Mutating an Antibody Fv Against a Myxococcus Tetratricopeptide Repeat Protein

The starting design is an antibody Fv that lies across a largely helical surface of a tetratricopeptide repeat protein from an unclassified Myxococcus. All structures and effects described here are computed predictions, and no binding has been measured.

Target: MGLVFFEKGDFRKAEEHYRKALALEVTTTNQLALLQALVRQERTLDAPRRAEMQRLYGELKRYGGDRVDIWSNLTYVAFHLDDIPTTHRAAQRAIALGATTWHPYFYGDIAEAVGEPPNPTRALSFLERAEQLGGPRKHIASFRERLLEAQRPR

Starting design: VH: QVQLQESGPGLVKPSQTLSLTCTVSGGPDLGRYSYWSWIRQPPGKGLEWIGVIFRRYLVLYSPSLKSRVSISWDTSKNQFSLKLSSVTPADTAVYYCAREKHYFFIEIIDYWGQGTMVTVSS VL: QSALTQPPSVSGTPGQSVTISCAGANNDDDDDDDVSWYQQLPGTAPKLMIYKVSKRPSGIPDRFSGSKSGNTASLTISGLQAEDEADYYCASTDDIGNWVFGTGTKLTVL

The predicted pose of the binder on its target:
């Protein structure tokens, strides 16, 4: 139920359905589903729902299992919450577990470009992989240009 | 919330380099992980986007200014800077620093500094 | 680069509605729904009023609304007040993320 509304972009209805699912059974999957619906509405969240989003995120950062879908979605959430260390860690775990979606590669390229140490060559290779997996063309082009510009001598 | 403050000289001579700094303060999303931009407005005219820096390092510049502009980040001071070389009187404008938010492929400019007037004159 | 054309000025009387248009250059970018609107009061920095064509940030009154028809976005201000007198800019990004601002519209409240 909630997934249908989420894929249609009705994140408020997705949130409602994921709350019902979470009230029936507390699982990492249900927590992540609710978290994603809240993150997609971040710009319009009231204070209680923003606090709930932050609390759920804090719990999900401690995930230690082997599900690629959890790590891939944590990459995406961490990136959109500006948590680059978590983005990097989650992307590496998702890729090591055999991720076949573009998300850990796309968000992982940023973490590699600005990591400690920076690795822009690996970042560009992740971006190429994200493109092969059907990632968003406009944003891939933008990040590629930014990576190339940052490597140009000044 | 996030606060932005421009600083730099108000008068620059032609052919010199205009150099401005934006100090970022407030909020938990300070400088390190956001998109930080410069936008200018010549007197009585419209807004012109100059460029942006993301992750302290990843830049994108307006094509019309790309050959003369650089934007950089100073980690130790939570500041980012604009340098615009070879200025002429046409570069006279109010210069704003701003924060861009790019998430879920929605793009906005949600926080603006107060602006600083820069006059290019001999 | 796309150009965003706005009328140079519009006017209205208190309590009425005014509409400011933002016409895009011909482009085939399906992201035309990314149009945002900025209010600039005299002597101040711009302020975000509307994003993604029609969405309002927290704190923006519902008398500010946005819409799109074809390649033209519109900002409508209903219940016009004297303090709405300002310059208004539409904006969007091009295919690689460069920002393009509209030409700007001066709103006068008569």
């Amino acid at each position: 139920m909630g997934l249908v509304f989420f894929e249609k972009g009705d994140f408020r209805k997705a949130e409602e359905h994921y709350r019902k699912a979470l009230a029936l059974e507390v699982t990492t999957t249900n927590q992540l589903a609710l978290l994603q619906a809240l993150v997609r509405q971040e710009r319009t969240l009231d204070a209680p729902r923003r606090a709930e989003m932050q609390r759920l995120y804090g719990e999900l950062k401690r995930y230690g299992g082997d599900r690629v879908d959890i790590w891939s979605n944590l990459t995406y959430v961490a990136f959109h919450l500006d948590d680059i260390p978590t983005t990097h860690r989650a992307a590496q775990r998702a890729i090591a577990l055999g991720a076949t979606t573009w998300h850990p590669y796309f968000y992982g390229d940023i973490a590699e470009a600005v990591g400690e140490p920076p690795n822009p060559t690996r970042a560009l290779s992740f971006l190429e992989r994200a493109e092969q997996l059907g990632g968003p063309r406009k944003h891939i082009a933008s990040f590629r240009e930014r990576l190339l510009e940052a490597q140009r001598p000044r | 919330q996030v606060q932005l403050q421009e600083s730099g000289p108000g008068l620059v001579k032609p052919s010199q380099t205009l150099s401005l700094t934006c100090t970022v303060s407030g909020g938990p999303d300070l400088g390190r992980y956001s998109y930080w931009s410069w936008i200018r407005q010549p007197p009585g005219k419209g807004l012109e986007w100059i460029g942006v820096i993301f992750r302290r390092y990843l830049v994108l510049y307006s094509p019309s200014l790309k050959s003369r502009v650089s934007i950089s980040w100073d980690t130790s001071k939570n500041q980012f800077s604009l340098k615009l070389s070879s200025v002429t009187p046409a570069d006279t404008a109010v210069y704003y620093c701003a924060r861009e938010k790019h998430y879920f492929f929605i793009e906005i400019i949600d926080y603006w500094g107060q602006g600083t007037m820069v006059t290019v004159s001999s | 680069q796309s150009a965003l054309t706005q009328p140079p000025s519009v006017s209205g009387t208190p309590g009425q509605s005014v509409t400011i248009s933002c016409a895009g250059a011909n482009n085939d970018d399906d992201d035309d729904d990314d149009v945002s609107w900025y209010q600039q009061l005299p002597g101040t920095a711009p302020k975000l009023m509307i994003y993604k064509v029609s969405k309002r940030p927290s704190g923006i009154p519902d008398r500010f609304s946005g819409s799109k028809s074809g390649n033209t976005a519109s900002l409508t201000i209903s219940g016009l007040q004297a303090e709405d007198e300002a310059d208004y800019y539409c904006a969007s990004t091009d295919d690689i993320g460069n920002w393009v601002f509209g030409t700007g519209t001066k709103l006068t409240v008569l």

Residues are numbered sequentially along each chain. Heavy-chain CDR-H1 lies beside target Asp82 and Ile84, CDR-H2 covers a patch including target Val114, Phe143 and Arg146, and CDR-H3 extends from target Val39 to His139. The light chain meets the target around Lys138. Each step is compared with the parent, the best design so far.

The heavy-chain Arg55→Glu/light-chain Tyr51→Asn mutations are predicted to spare affinity. In CDR-H2, arginine packs against target Ile84 and Val114, whereas the shorter glutamate keeps only Val114. Light-chain framework position 51 makes no lasting contact in either form. The parent is retained.

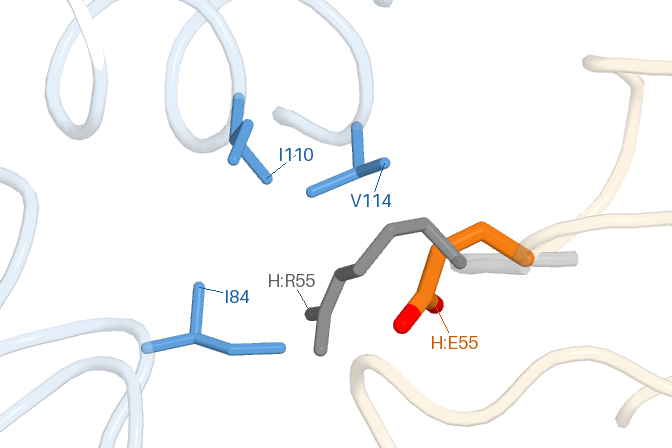
Heavy-chain Arg55→Glu near target Ile84, Ile110 and Val114, with the old side chain gray, the new one orange and the target blue. Each close-up shows one of several predicted models, with close polar atoms joined by dashes; the description keeps to bonds found in a majority of the models.

After heavy-chain Leu60→Ser/light-chain Asp95→His, predicted affinity is about the same. Leucine in CDR-H2 rests on target Glu145 and Arg146, and the smaller serine on Arg146 alone. In CDR-L3, aspartate and histidine both merely graze target Lys138. Neither mutation is kept.

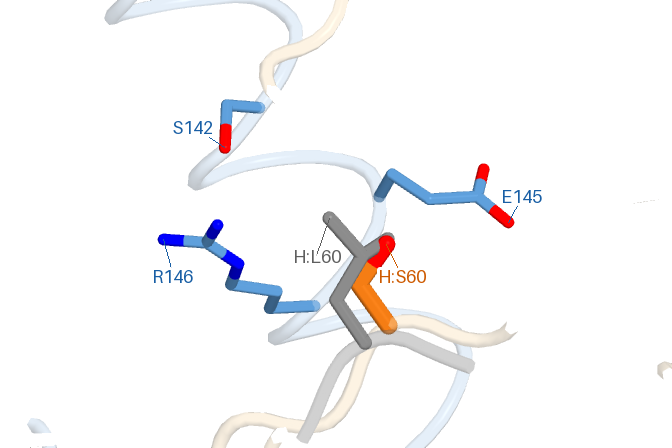
Heavy-chain Leu60→Ser beside target Ser142, Glu145 and Arg146.

Heavy-chain Tyr35→Ser/Arg55→Leu leaves modelled binding much as it is. Serine gives up the CDR-H1 tyrosine's packing on target Arg146, while leucine trades target Ile84 for Ile110 and keeps Val114. These nonpolar neighbors plausibly suit leucine as well as arginine's hydrocarbon stem. The parent stands.

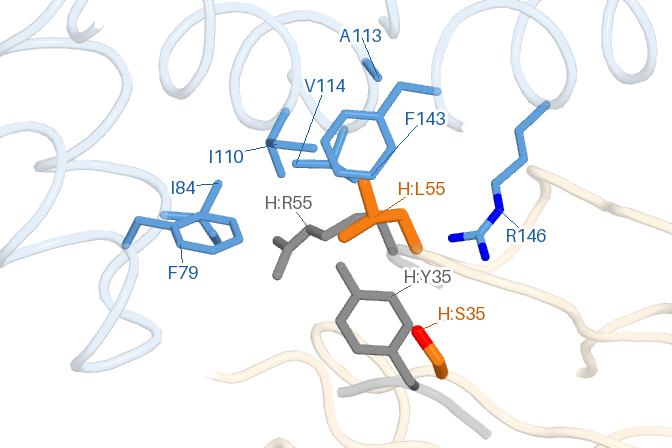
Heavy-chain Arg55→Leu/Tyr35→Ser among target Phe79, Ile110, Val114 and Arg146.

With heavy-chain Arg32→Asn/Tyr33→Asn, the design is expected to outbind the parent. In CDR-H1, Arg32 forms a salt bridge with target Glu116, and Tyr33 packs on target Asp82 and Ile84. After mutation, Asn32 lies against Asp82, while Asn33 packs on target Phe79 and hydrogen-bonds to its backbone. Compact amides may let the loop fit more closely, although their separate contributions are unknown. This design becomes the parent.

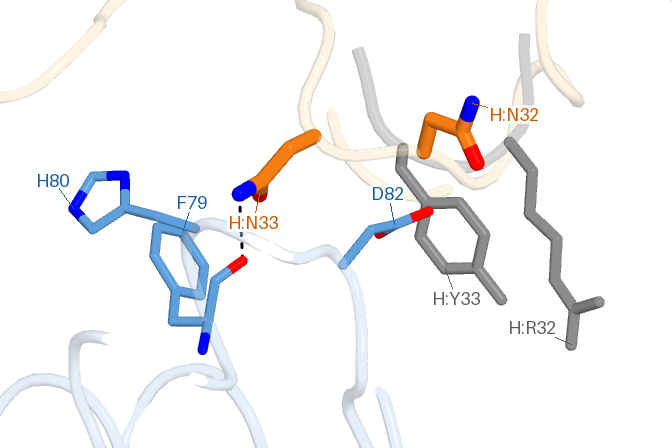
Heavy-chain Tyr33→Asn/Arg32→Asn near target Phe79, His80 and Asp82, with the old binder overlaid on the new pose.

When heavy-chain Gly31→Lys/Phe104→Ser is introduced, predicted binding weakens. Position 31 in CDR-H1 only brushes target Asp82 either way. In CDR-H3, the phenylalanine ring nestles among target Val39, Arg40, Tyr76 and His80, whereas serine offers just a hydrogen bond to Arg40. Lost packing is the likely cost, and the pair is discarded.

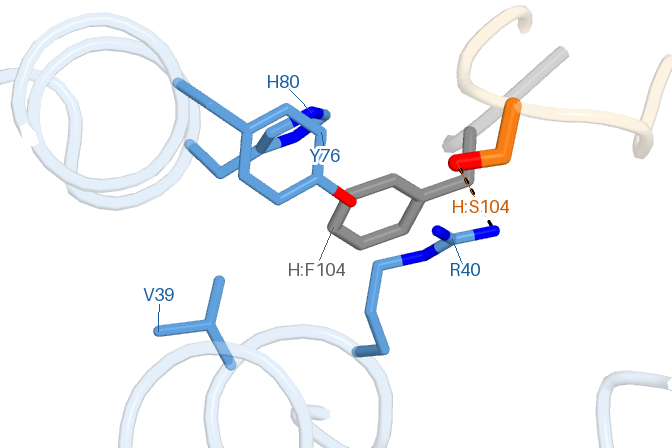
Heavy-chain Phe104→Ser with target Val39, Arg40, Tyr76 and His80.

The heavy-chain Phe104→Ser/Glu107→Ser mutations severely compromise predicted affinity. The ring's packing again disappears, replaced by a backbone hydrogen bond to target His139. Ser107 loses glutamate's salt bridge to target Lys138, and heavy-chain Phe105 leaves target Trp102 and Pro136. Removing aromatic and charged anchors together probably unsettles CDR-H3. The parent is retained.

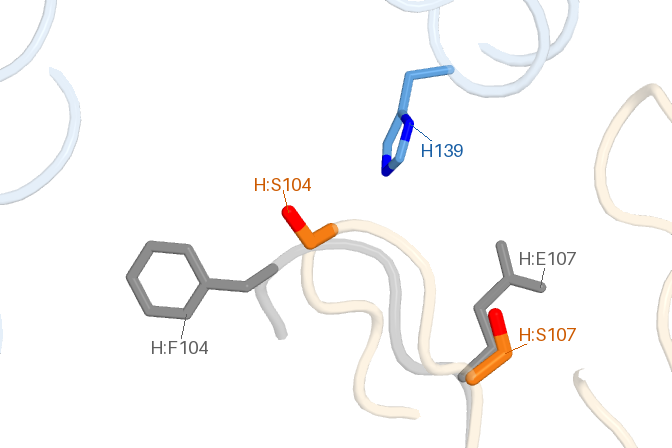
Heavy-chain Phe104→Ser/Glu107→Ser near target His139, with the old binder overlaid on the new pose.

After heavy-chain Leu60→Gln/Tyr103→Phe, predicted affinity improves. Leucine packs on target Glu145 in this parent, whereas glutamine both packs against and hydrogen-bonds to target Arg146. Its length and amide group may supply what serine did not. In CDR-H3, losing the tyrosine hydroxyl accompanies a switch from hydrogen-bonding the backbone of target Val39 to packing on Arg40. Either mutation could be responsible, and both pass into the new parent.

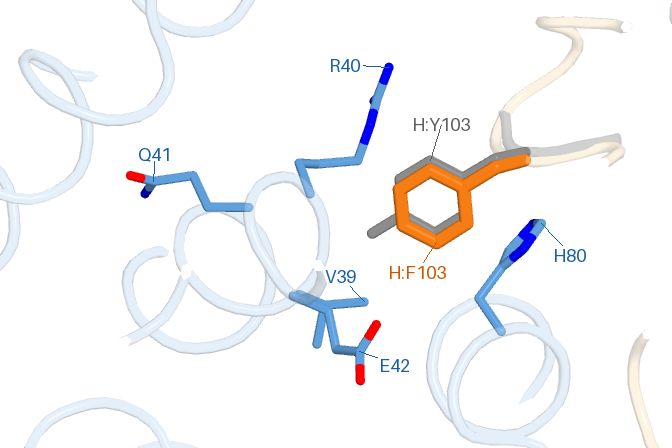
Heavy-chain Tyr103→Phe beside target Val39, Arg40, Glu42 and His80.

Heavy-chain His102→Glu/light-chain Ile96→Trp weakens modelled binding. In CDR-H3, histidine skims target Arg146, and glutamate instead skims target Phe79 and His80. In CDR-L3, isoleucine packs on target Glu145, but tryptophan makes only glancing contact with it and Ser142. The bulky ring may fit poorly, though the new charge could also matter. Both are dropped.

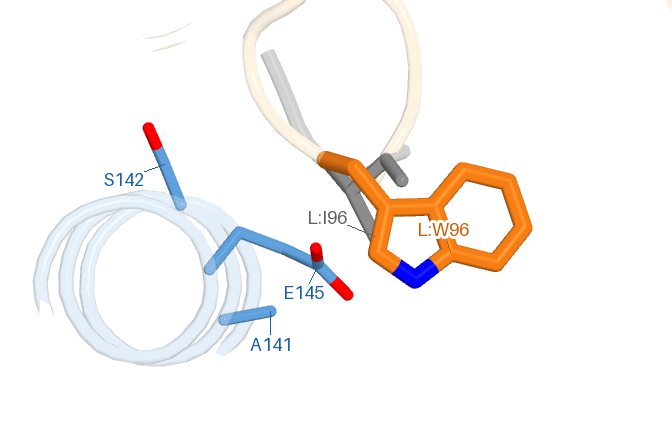
Light-chain Ile96→Trp next to target Ala141, Ser142 and Glu145.

With heavy-chain Phe103→Trp/Phe105→Ile, the design is expected to underperform the parent. Tryptophan moves from target Arg40 to Glu42 and His80. Phe105 in CDR-H3 packs on target Trp102, Phe106, Pro136 and His139, but isoleucine keeps only Pro136 and His139. A branched side chain seems a poor substitute for a flat ring among these aromatics. The parent stands.

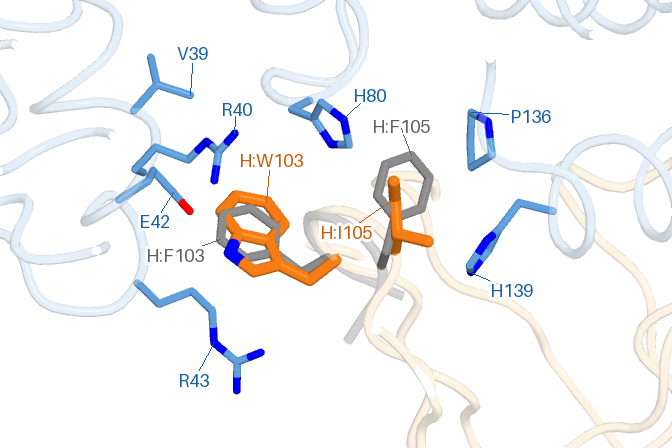
Heavy-chain Phe105→Ile/Phe103→Trp with target Arg40, Glu42, His80, Pro136 and His139.

When heavy-chain Gly31→Ser/light-chain Ile96→Val is introduced, predicted binding is essentially unchanged. Serine grazes target Asp82, where glycine has no stable contact in this parent. Valine loosens isoleucine's packing on target Glu145 to light contact with Ala141, Ser142 and Glu145, suggesting that this packing contributes little. Neither mutation is kept.

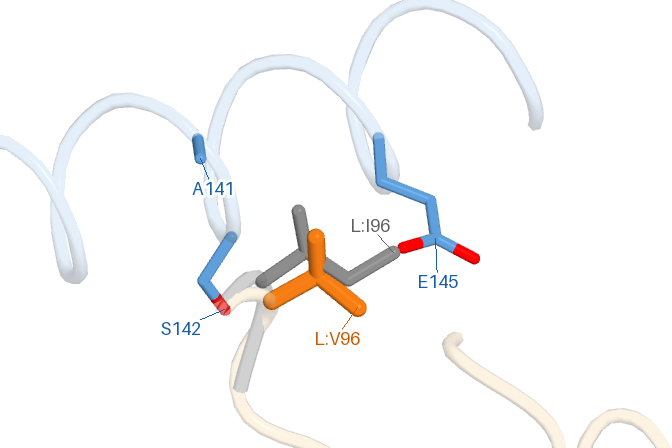
Light-chain Ile96→Val next to target Ala141, Ser142 and Glu145.

The heavy-chain Arg56→Gly/Lys101→Ile mutations have little effect on predicted affinity. Position 56 in CDR-H2 has no persistent target contact before or after, and in CDR-H3 isoleucine loses only lysine's faint contact with target Arg43. Both sites appear peripheral, and the parent is retained.

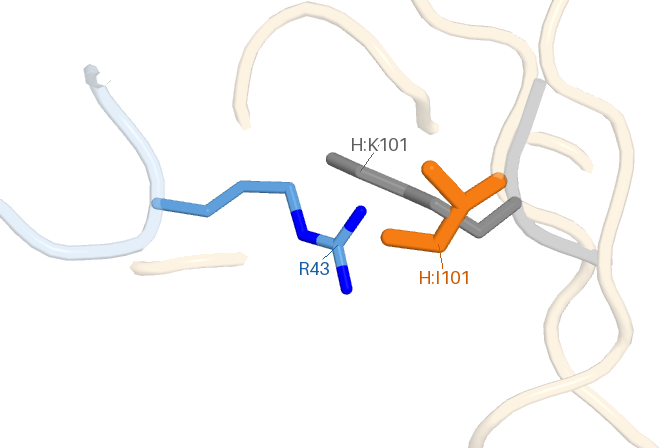
Heavy-chain Lys101→Ile near target Arg43.

After heavy-chain Asn32→Ser/light-chain Thr93→Gln, predicted affinity holds steady. Serine hydrogen-bonds to target Asp82, which asparagine only brushes in this parent, yet the added bond brings no evident gain. In CDR-L3, glutamine preserves threonine's hydrogen bond to target Lys138, so either polar residue seems adequate. The pair is not carried forward.

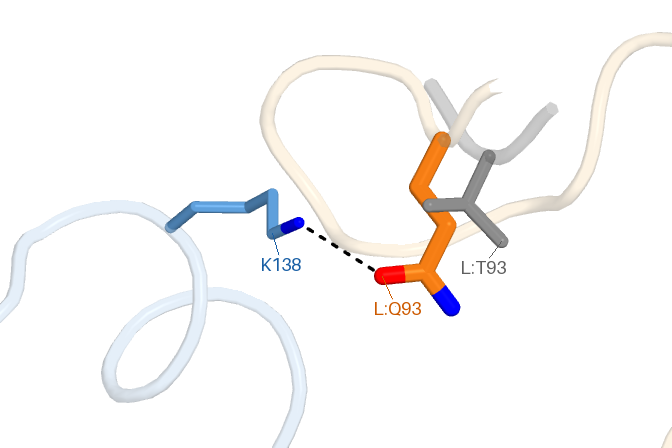
Light-chain Thr93→Gln beside target Lys138.

Heavy-chain Phe105→Tyr/light-chain Ile96→Val weakens modelled binding. Valine again sits loosely near target Glu145, and its earlier tolerance points to tyrosine as the cause. Like isoleucine at this position, tyrosine keeps target Pro136 and His139 but loses Trp102 and Phe106. The site may have no room for its polar hydroxyl. The parent stands.

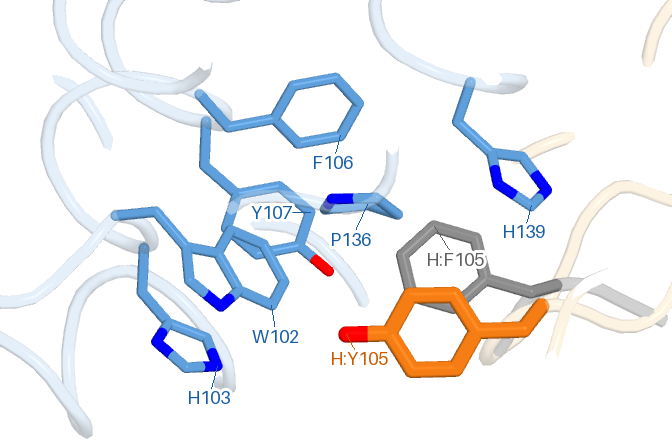
Heavy-chain Phe105→Tyr among target Trp102, Phe106, Pro136 and His139.

With heavy-chain Arg55→Lys/Phe105→Pro, the design is expected to bind less well than the parent. Lysine preserves the salt bridge that arginine now makes with target Asp82, and keeps Val114 while losing Ile84. Proline forfeits all of phenylalanine's packing, and heavy-chain Phe104 shifts away from target Val39, Arg40 and Tyr76. Since position 55 tolerated larger changes, proline probably does the damage by reshaping CDR-H3. Both are discarded.

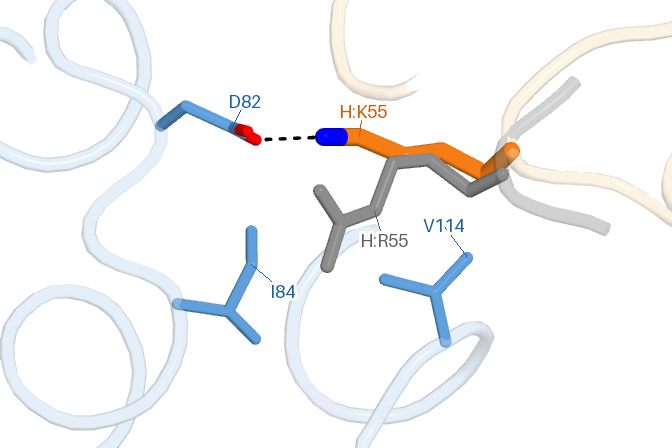
Heavy-chain Arg55→Lys with target Asp82, Ile84 and Val114.

The best design carries heavy-chain Arg32→Asn/Tyr33→Asn/Leu60→Gln/Tyr103→Phe. It is predicted to bind far better than the starting design, with moderate confidence in the modelled interface.

Best design: VH: QVQLQESGPGLVKPSQTLSLTCTVSGGPDLGNNSYWSWIRQPPGKGLEWIGVIFRRYLVQYSPSLKSRVSISWDTSKNQFSLKLSSVTPADTAVYYCAREKHFFFIEIIDYWGQGTMVTVSS VL: QSALTQPPSVSGTPGQSVTISCAGANNDDDDDDDVSWYQQLPGTAPKLMIYKVSKRPSGIPDRFSGSKSGNTASLTISGLQAEDEADYYCASTDDIGNWVFGTGTKLTVL

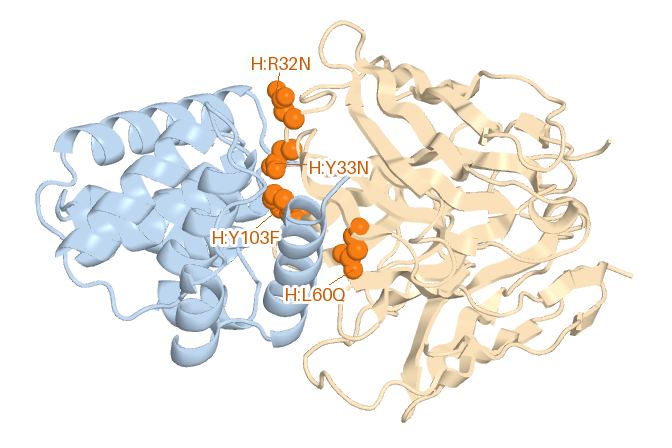
The final complex, with the target pale blue, the binder pale orange and side chains that differ from the start as orange spheres.

Against this target, the predictions favor phenylalanine at heavy-chain 104, among target Val39, Arg40, Tyr76 and His80, and at heavy-chain 105, against target Trp102 and Phe106. They also favor compact polar residues at heavy-chain 32 and 33 near target Phe79 and Asp82, and glutamine at heavy-chain 60 paired with phenylalanine at 103, contacting target Arg146 and Arg40 respectively. Target Lys138 appears suited to acidic and hydrogen-bonding partners such as heavy-chain Glu107 and light-chain Thr93, while heavy-chain 55, 56 and 101 seem permissive. Although every mutation was tested in a pair, the predictions argue against serine at heavy-chain 104, especially with loss of Glu107, against isoleucine, tyrosine or proline at heavy-chain 105, and more tentatively against tryptophan at light-chain 96.